Mutating a nanobody against a DUF503 domain-containing protein

The target is a DUF503 domain-containing protein from a candidate division WOR-3 bacterium: MTVNLLIIDCLCGNGHSLKDKRRFLNSLFAQLKKEFNISIVEIDYQDLWQRSKLAICFVNNSSENSFKTKNNLLKFLENYPNFTILDYHYQKLY

The starting nanobody, numbered sequentially along its chain, is: QVQLVESGGGSVQAGGSLRLSCAASGSIEDLLLVGWFRQAPGKEREGVAALRVIVERPYYADSVKGRFTVSLDNAKNTVYLQMNSLKPEDTALYYCAAAGALRGGYLSPETYSYWGQGTQVTVSA

Predicted structure:
Amino acid sequence: MTVNLLIIDCLCGNGHSLKDKRRFLNSLFAQLKKEFNISIVEIDYQDLWQRSKLAICFVNNSSENSFKTKNNLLKFLENYPNFTILDYHYQKLY
Amino acid sequence: QVQLVESGGGSVQAGGSLRLSCAASGSIEDLLLVGWFRQAPGKEREGVAALRVIVERPYYADSVKGRFTVSLDNAKNTVYLQMNSLKPEDTALYYCAAAGALRGGYLSPETYSYWGQGTQVTVSA
């Protein structure tokens, strides 16, 4: 059993308000949860219109499968319209 | 720390082709961006091509679009620059560069934290 944390620093959406960012993130989170068995939350930059820091947590049954899920999450995000990864950090917590 | 070593430079006549290689080693697992830059004598270093590593999406300077192709071989941790239809103005010292975070433009030297020592490309008329 592995417990995994992926932290994403990003530009998100091209909105002109916090309401626009919330709408963008809600749609992103829904699509991510549809494709992946994850927990996700914004952890920083809540007051900025186009910046966010996201925490993603997931469990897996092996280190190999955890690495595959991490890579697939990153690929999904890199292909998501109006989303740009600025930096990321992956850590196996357990 | 990331180390980058370029190879494949040389002399070629106009219209010819060369392929540059950049072997990456060290702590490479968190890289987001790799790029190729060039500097002719007396000129500023300029961006030529960049690759967003995770999805292998390329970006090119207008002066090389359609002639140059950047690619990645993940098994060898090697980045390539295929240069076709070479012109005398492509003559320069070519550098491989990499970044772990995106803090500027894809073709801006200040975005990149790791640099190779360069390989010379000379294109004769």

All structures and binding outcomes here come from computation, not from measurement.

Placing D30V/R52M/I54V/L102I in the starting design shifts predicted binding sharply for the worse. The model finds no reliable pose. The binder's Arg52, in CDR2, normally forms a salt bridge with target Glu78 and hydrogen-bonds to the backbone of target Ile85. Methionine can do neither, a plausible cause, though the other mutations may contribute.

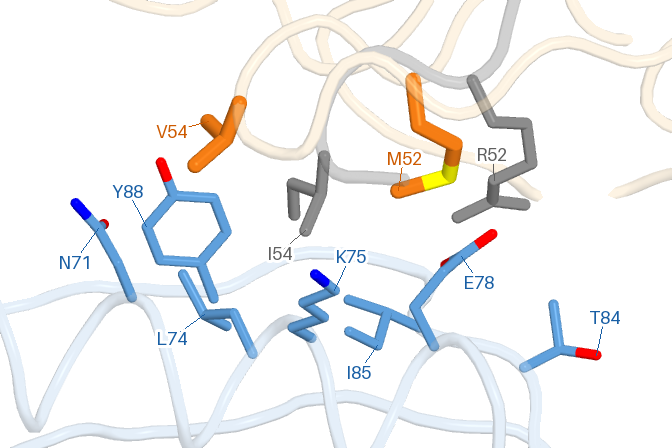
I54V and R52M near target Leu74, Lys75, Glu78 and Ile85, with old side chains gray, new ones orange and target residues blue. Throughout, dashed lines are the polar contacts of just the one model drawn; the text counts only contacts that most of the models share.

E29R/L32R/L102Y leaves the nanobody a much weaker predicted binder. Its placement becomes uncertain. In the current lead, CDR1 Leu32 rests against target Ile85 and Tyr88, a hydrophobic spot that probably suits arginine poorly, and CDR3 Leu102 lies on target Leu86.

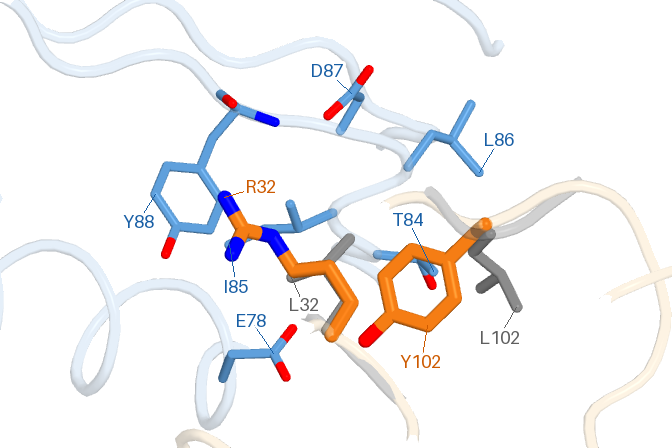
L102Y and L32R, overlaid on the earlier pose, near target Ile85, Leu86 and Tyr88.

For I54Q/V55L/G100L/A101Y, computed binding is far weaker than the current lead's. No dependable complex emerges. The binder's Ile54 sits against Leu74, Lys75 and Glu78 on a target helix, and glutamine may be too polar to replace it. The CDR3 mutations also add bulk beside target Asp87.

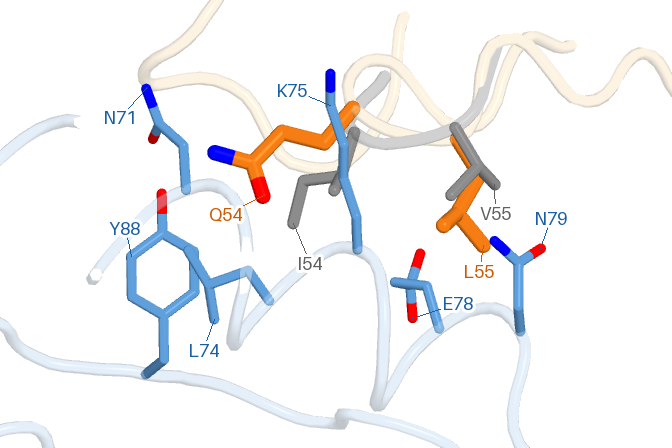
I54Q and V55L, overlaid on the earlier pose, near target Leu74, Lys75 and Glu78.

With D30P/L32V/R52F, predicted binding deteriorates badly. The pose is unresolved. Phenylalanine cannot supply Arg52's polar bonds, valine has less reach toward target Ile85 and Tyr88, and proline may distort CDR1.

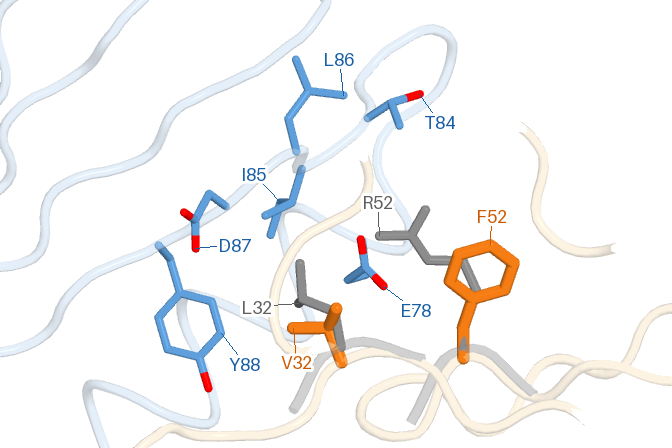
R52F and L32V, overlaid on the earlier pose, near target Glu78, Ile85 and Tyr88.

Introducing D30L/R52K/V55K/L102F moves modelled binding strongly in the unfavorable direction. There is no trustworthy pose to inspect. Lysine keeps the charge at binder position 52 but lacks arginine's branched guanidinium, so it may fail to hold target Glu78 and Ile85 together.

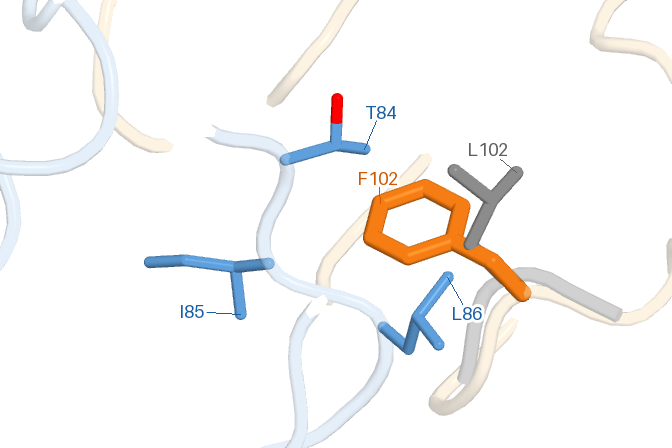
L102F, overlaid on the earlier pose, near target Thr84, Ile85 and Leu86.

G100K/L102F makes the nanobody a stronger predicted binder and becomes the current lead. Where Gly100 only grazed target Asp87, lysine forms a salt bridge with it and hydrogen-bonds to the backbone of target Tyr88. Phe102 keeps leucine's backbone hydrogen bond and packing with target Leu86 while extending onto Thr84. The binder's Ile54 also reaches target Tyr88. Both mutations look useful, but their shares cannot be separated. Phe102 alone probably did not sink the previous variant.

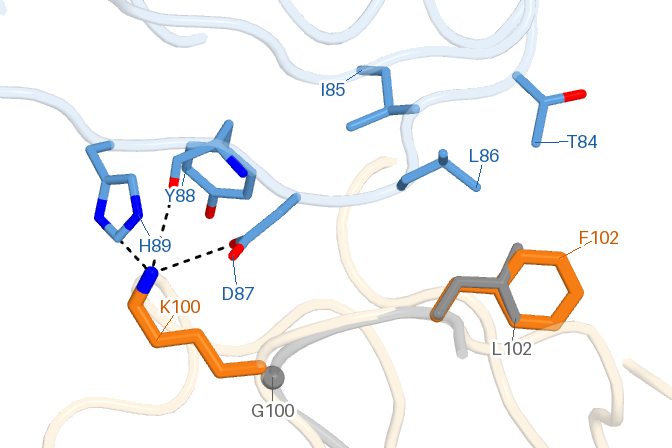
L102F and G100K along target Thr84, Leu86, Asp87 and Tyr88.

The E29D/D30L/I54F/F102Y variant is predicted to bind far more weakly than this lead. The model cannot place it confidently. A ring at binder position 54 may crowd the target helix, and tyrosine at 102 brings a hydroxyl to the packing site on target Thr84 and Leu86.

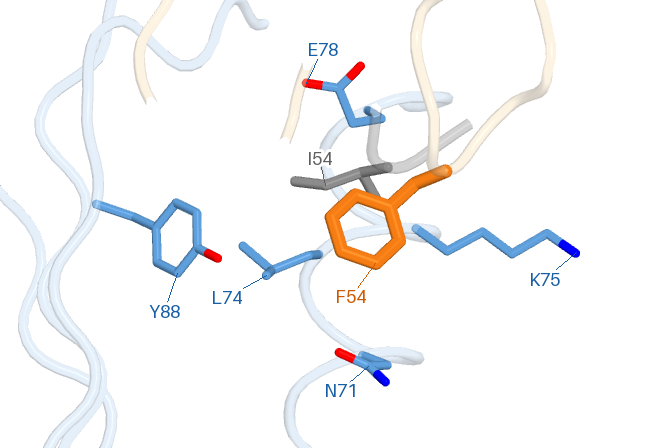
I54F near target Leu74, Lys75, Glu78 and Tyr88.

With R52T/K100L, expected binding falls steeply. No pose is well supported. The mutations remove the positive partners of target Glu78 and Asp87, along with hydrogen bonds to the target's backbone, which probably explains the loss.

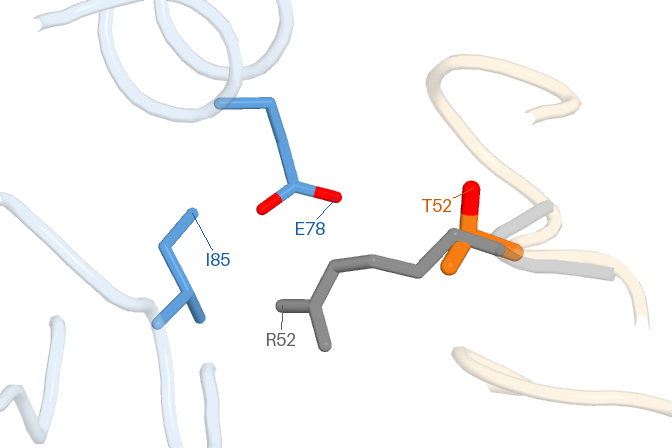
R52T, overlaid on the earlier pose, near target Glu78 and Ile85.

Putting E29T/F102W into the current lead is strongly unfavorable for predicted binding. The complex becomes ill defined. The binder's Glu29 hydrogen-bonds to target Tyr88 through its backbone, which threonine could also do. Suspicion therefore leans toward tryptophan being too large for the Phe102 site.

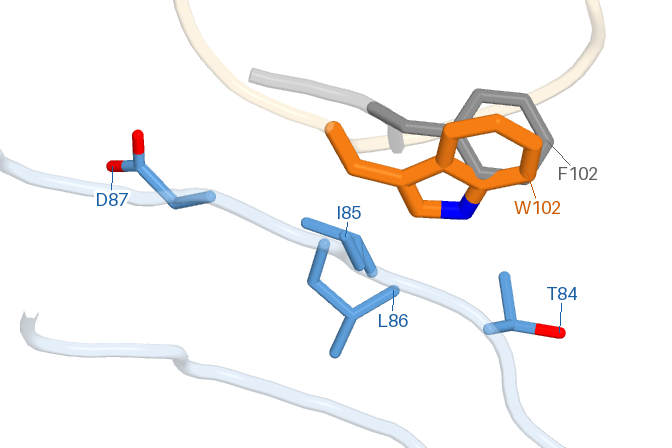
F102W, overlaid on the earlier pose, near target Thr84 and Leu86.

D30Y/I54N/A101K yields a much weaker binder in the model. Its orientation is unclear. Asparagine is a polar substitute for Ile54's packing on the target helix, while tyrosine adds bulk where Asp30 only brushed target Tyr88.

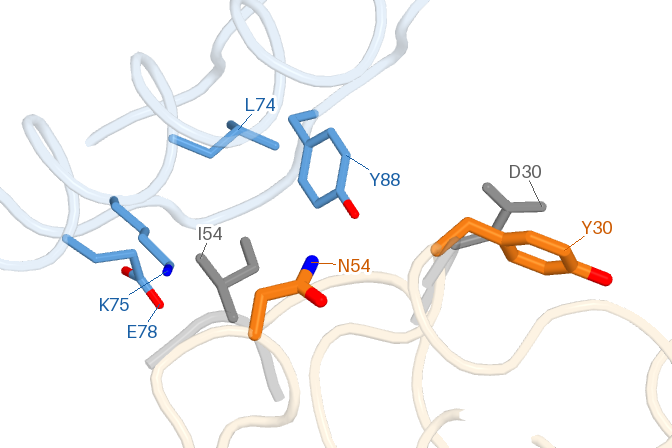
I54N and D30Y, overlaid on the earlier pose, near target Leu74, Glu78 and Tyr88.

For L32I/R57H/A101Y, predicted binding is far below the current lead's. No convincing pose remains. The binder's Leu32, now touching target Ile85, Leu86 and Tyr88, may need its particular shape. Histidine may also be too short to keep CDR2 Arg57's hydrogen bond to target Asn79.

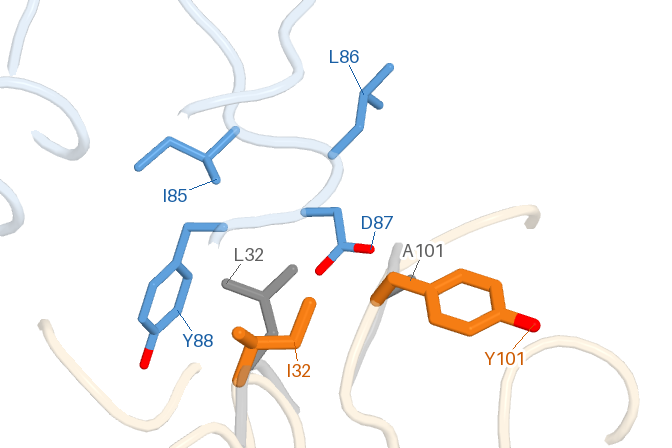
L32I and A101Y, overlaid on the earlier pose, near target Ile85, Asp87 and Tyr88.

With L31M/A101K/T111E, predicted binding improves, and all three mutations are carried forward. Lys101 lies against target Asp87 as alanine did, without a salt bridge. Met31 and Glu111 make no stable target contact, binder Ile54 loses target Tyr88, and binder Lys100 now only skims Leu86 and Asp87. The contacts do not explain the gain, though extra positive charge near Asp87 could help. Lys101 is evidently tolerated here, which suggests D30Y or I54N caused the earlier loss.

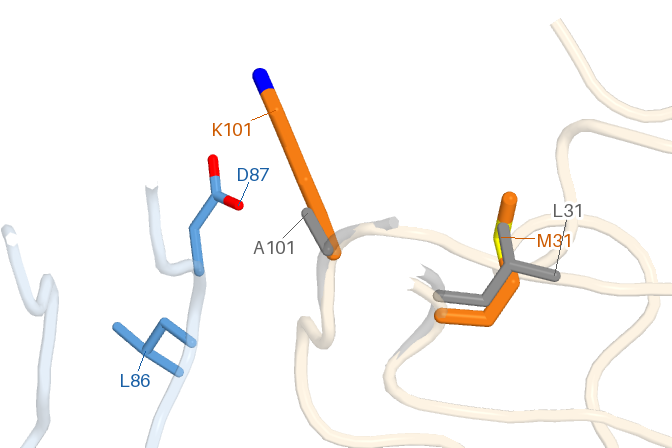
A101K and L31M, with target Leu86 and Asp87.

Adding R57L/K100I to the new lead shifts computed binding heavily for the worse. The pose is no longer reliable. Leucine cannot hydrogen-bond to target Asn79, and isoleucine removes a charge near Asp87 that may matter even without a close pairing.

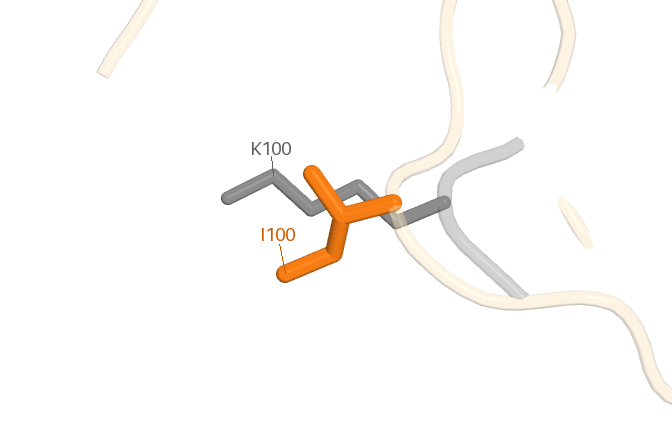
K100I, with no target residue close enough to draw.

L32I/R52P leaves a far weaker predicted binder. The model settles on no clear arrangement. Proline erases Arg52's bonds to target Glu78 and Ile85 and constrains CDR2. L32I has again appeared alongside the loss of an arginine, so its own cost is unknown.

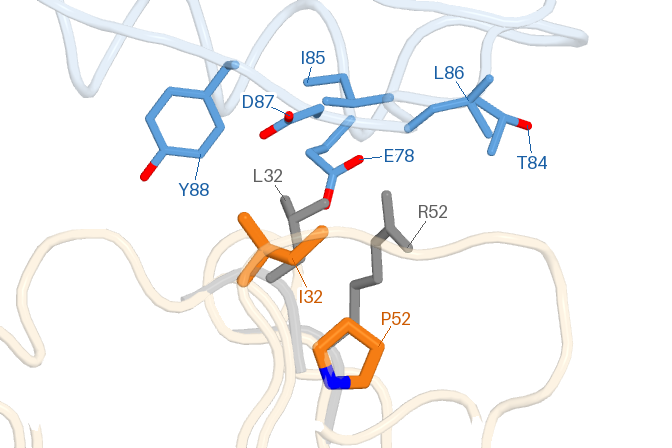
L32I and R52P, overlaid on the earlier pose, near target Glu78, Ile85 and Tyr88.

The K101A/F102L variant has much weaker modelled binding than the current lead. Its docking is uncertain. Both mutations restore starting residues, removing a charge beside target Asp87 and the ring that covered Thr84. This suggests that at least one of them matters considerably in this background.

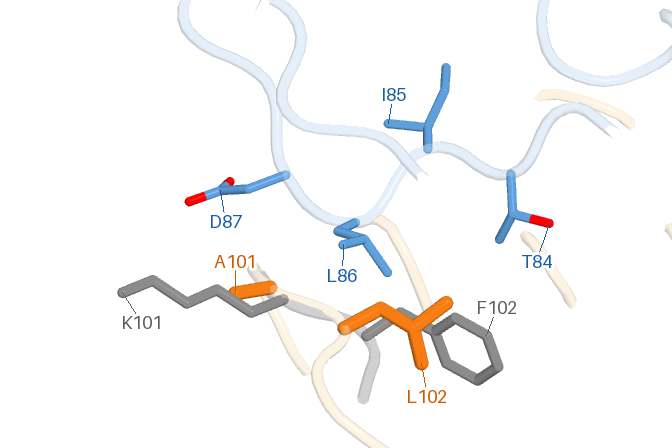
F102L and K101A near target Thr84, Leu86 and Asp87.

With D30M/R52K/V55L/F102L, predicted binding drops sharply. Here a pose survives and shows what is lost. The binder's Lys52 keeps the salt bridge to target Glu78 but not the hydrogen bond to Ile85, so charge alone seems insufficient. Leu102 retains the backbone bond to target Leu86 but loses the packing there and on Thr84. Met30 only grazes target Tyr88, and Leu55's added contact with target Lys75 does not compensate.

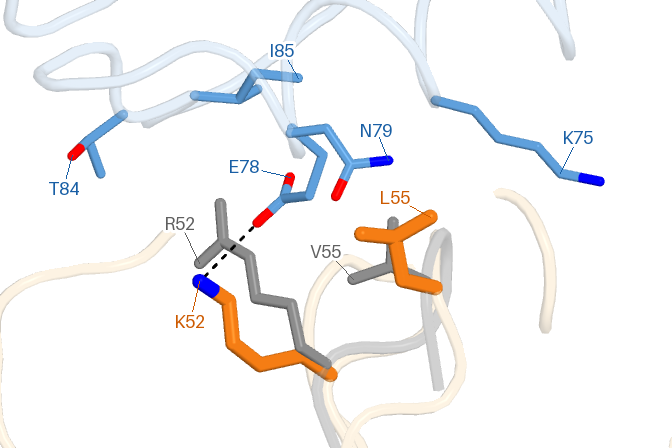
V55L and R52K near target Lys75, Glu78 and Ile85.

Placing L32F/R57N in the current lead is very unfavorable for expected binding. No secure pose is found. Phenylalanine may overfill Leu32's site on the target strand, and asparagine, though polar, may not reach target Asn79 as Arg57 does.

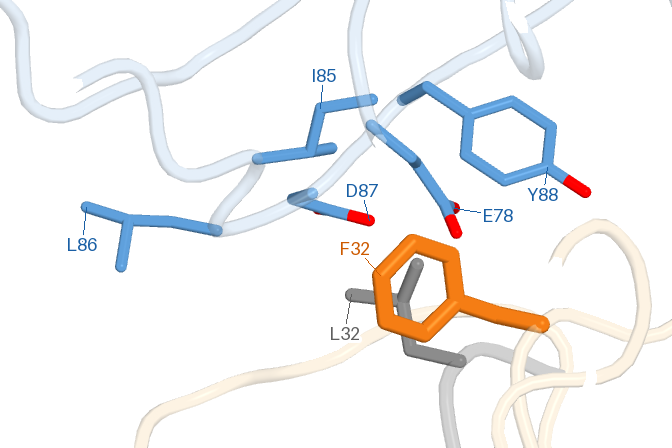
L32F near target Ile85, Leu86 and Tyr88.

V34A/E56G/L107F/S113A gives a stronger predicted binder and is kept. None of these positions contacts the target steadily, before or after. Nearby, binder Val55 gains packing on target Lys75, and Arg57 regains a hydrogen bond to the Glu78 backbone that it had at the start. Arg52 loses packing on Glu78 but keeps its salt bridge. The effect is presumably indirect, perhaps through loop shape or removal of binder Glu56's negative charge.

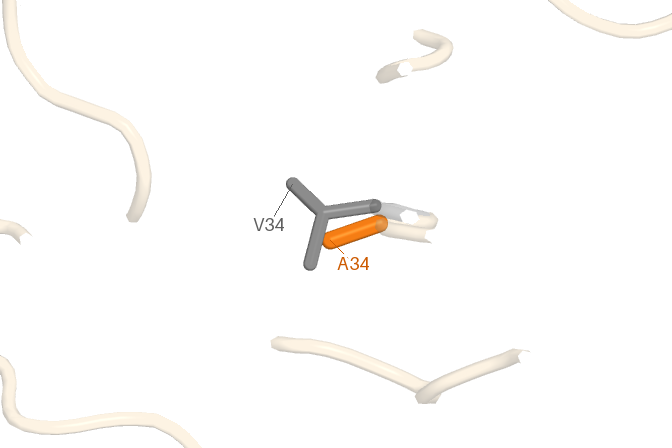
V34A, with no target residue close enough to draw.

The best design overall thus carries L31M/V34A/E56G/G100K/A101K/L102F/L107F/T111E/S113A and is predicted to bind far better than the start, with a confidently modelled interface: QVQLVESGGGSVQAGGSLRLSCAASGSIEDMLLAGWFRQAPGKEREGVAALRVIVGRPYYADSVKGRFTVSLDNAKNTVYLQMNSLKPEDTALYYCAAAKKFRGGYFSPEEYAYWGQGTQVTVSA

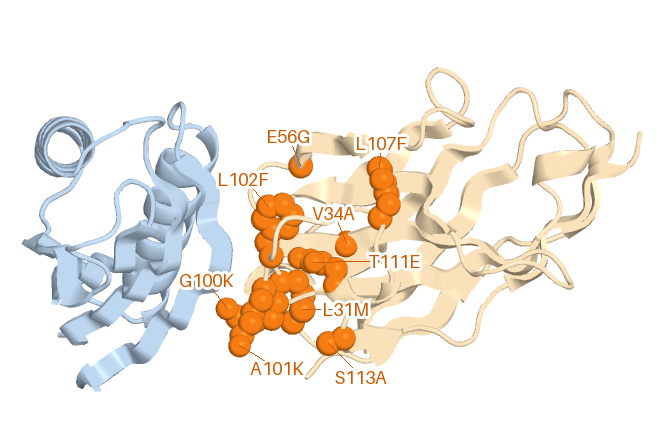
The final complex, with the target pale blue, the binder pale orange and side chains that differ from the start as orange spheres.

The predictions favor a binder that grips the target's helix and its neighboring strand together. In CDR2, they favor Arg52 linking target Glu78 to the Ile85 backbone, and Arg57 hydrogen-bonding to Asn79 and the Glu78 backbone. Aliphatic Ile54 and Val55 cover the helix around target Leu74, Lys75 and Glu78.

Along the strand, they favor binder Leu32 against target Ile85, Leu86 and Tyr88, with a CDR1 backbone hydrogen bond to Tyr88, now made by Asp30. Target Asp87 appears to want positive neighbors: Lys100, whose salt bridge and bond to the Tyr88 backbone are present in the final model, and Lys101 packed alongside. Phe102 supplies a ring over target Thr84 and Leu86 while pairing backbones with Leu86.

The predictions argue against replacing either arginine, even Arg52 with lysine, against altering Leu32 or Ile54, against aliphatic substitutes for Lys100, and against trading Phe102 for leucine, tyrosine or tryptophan. Every variant combined several mutations, so these preferences are inferences from recurring patterns.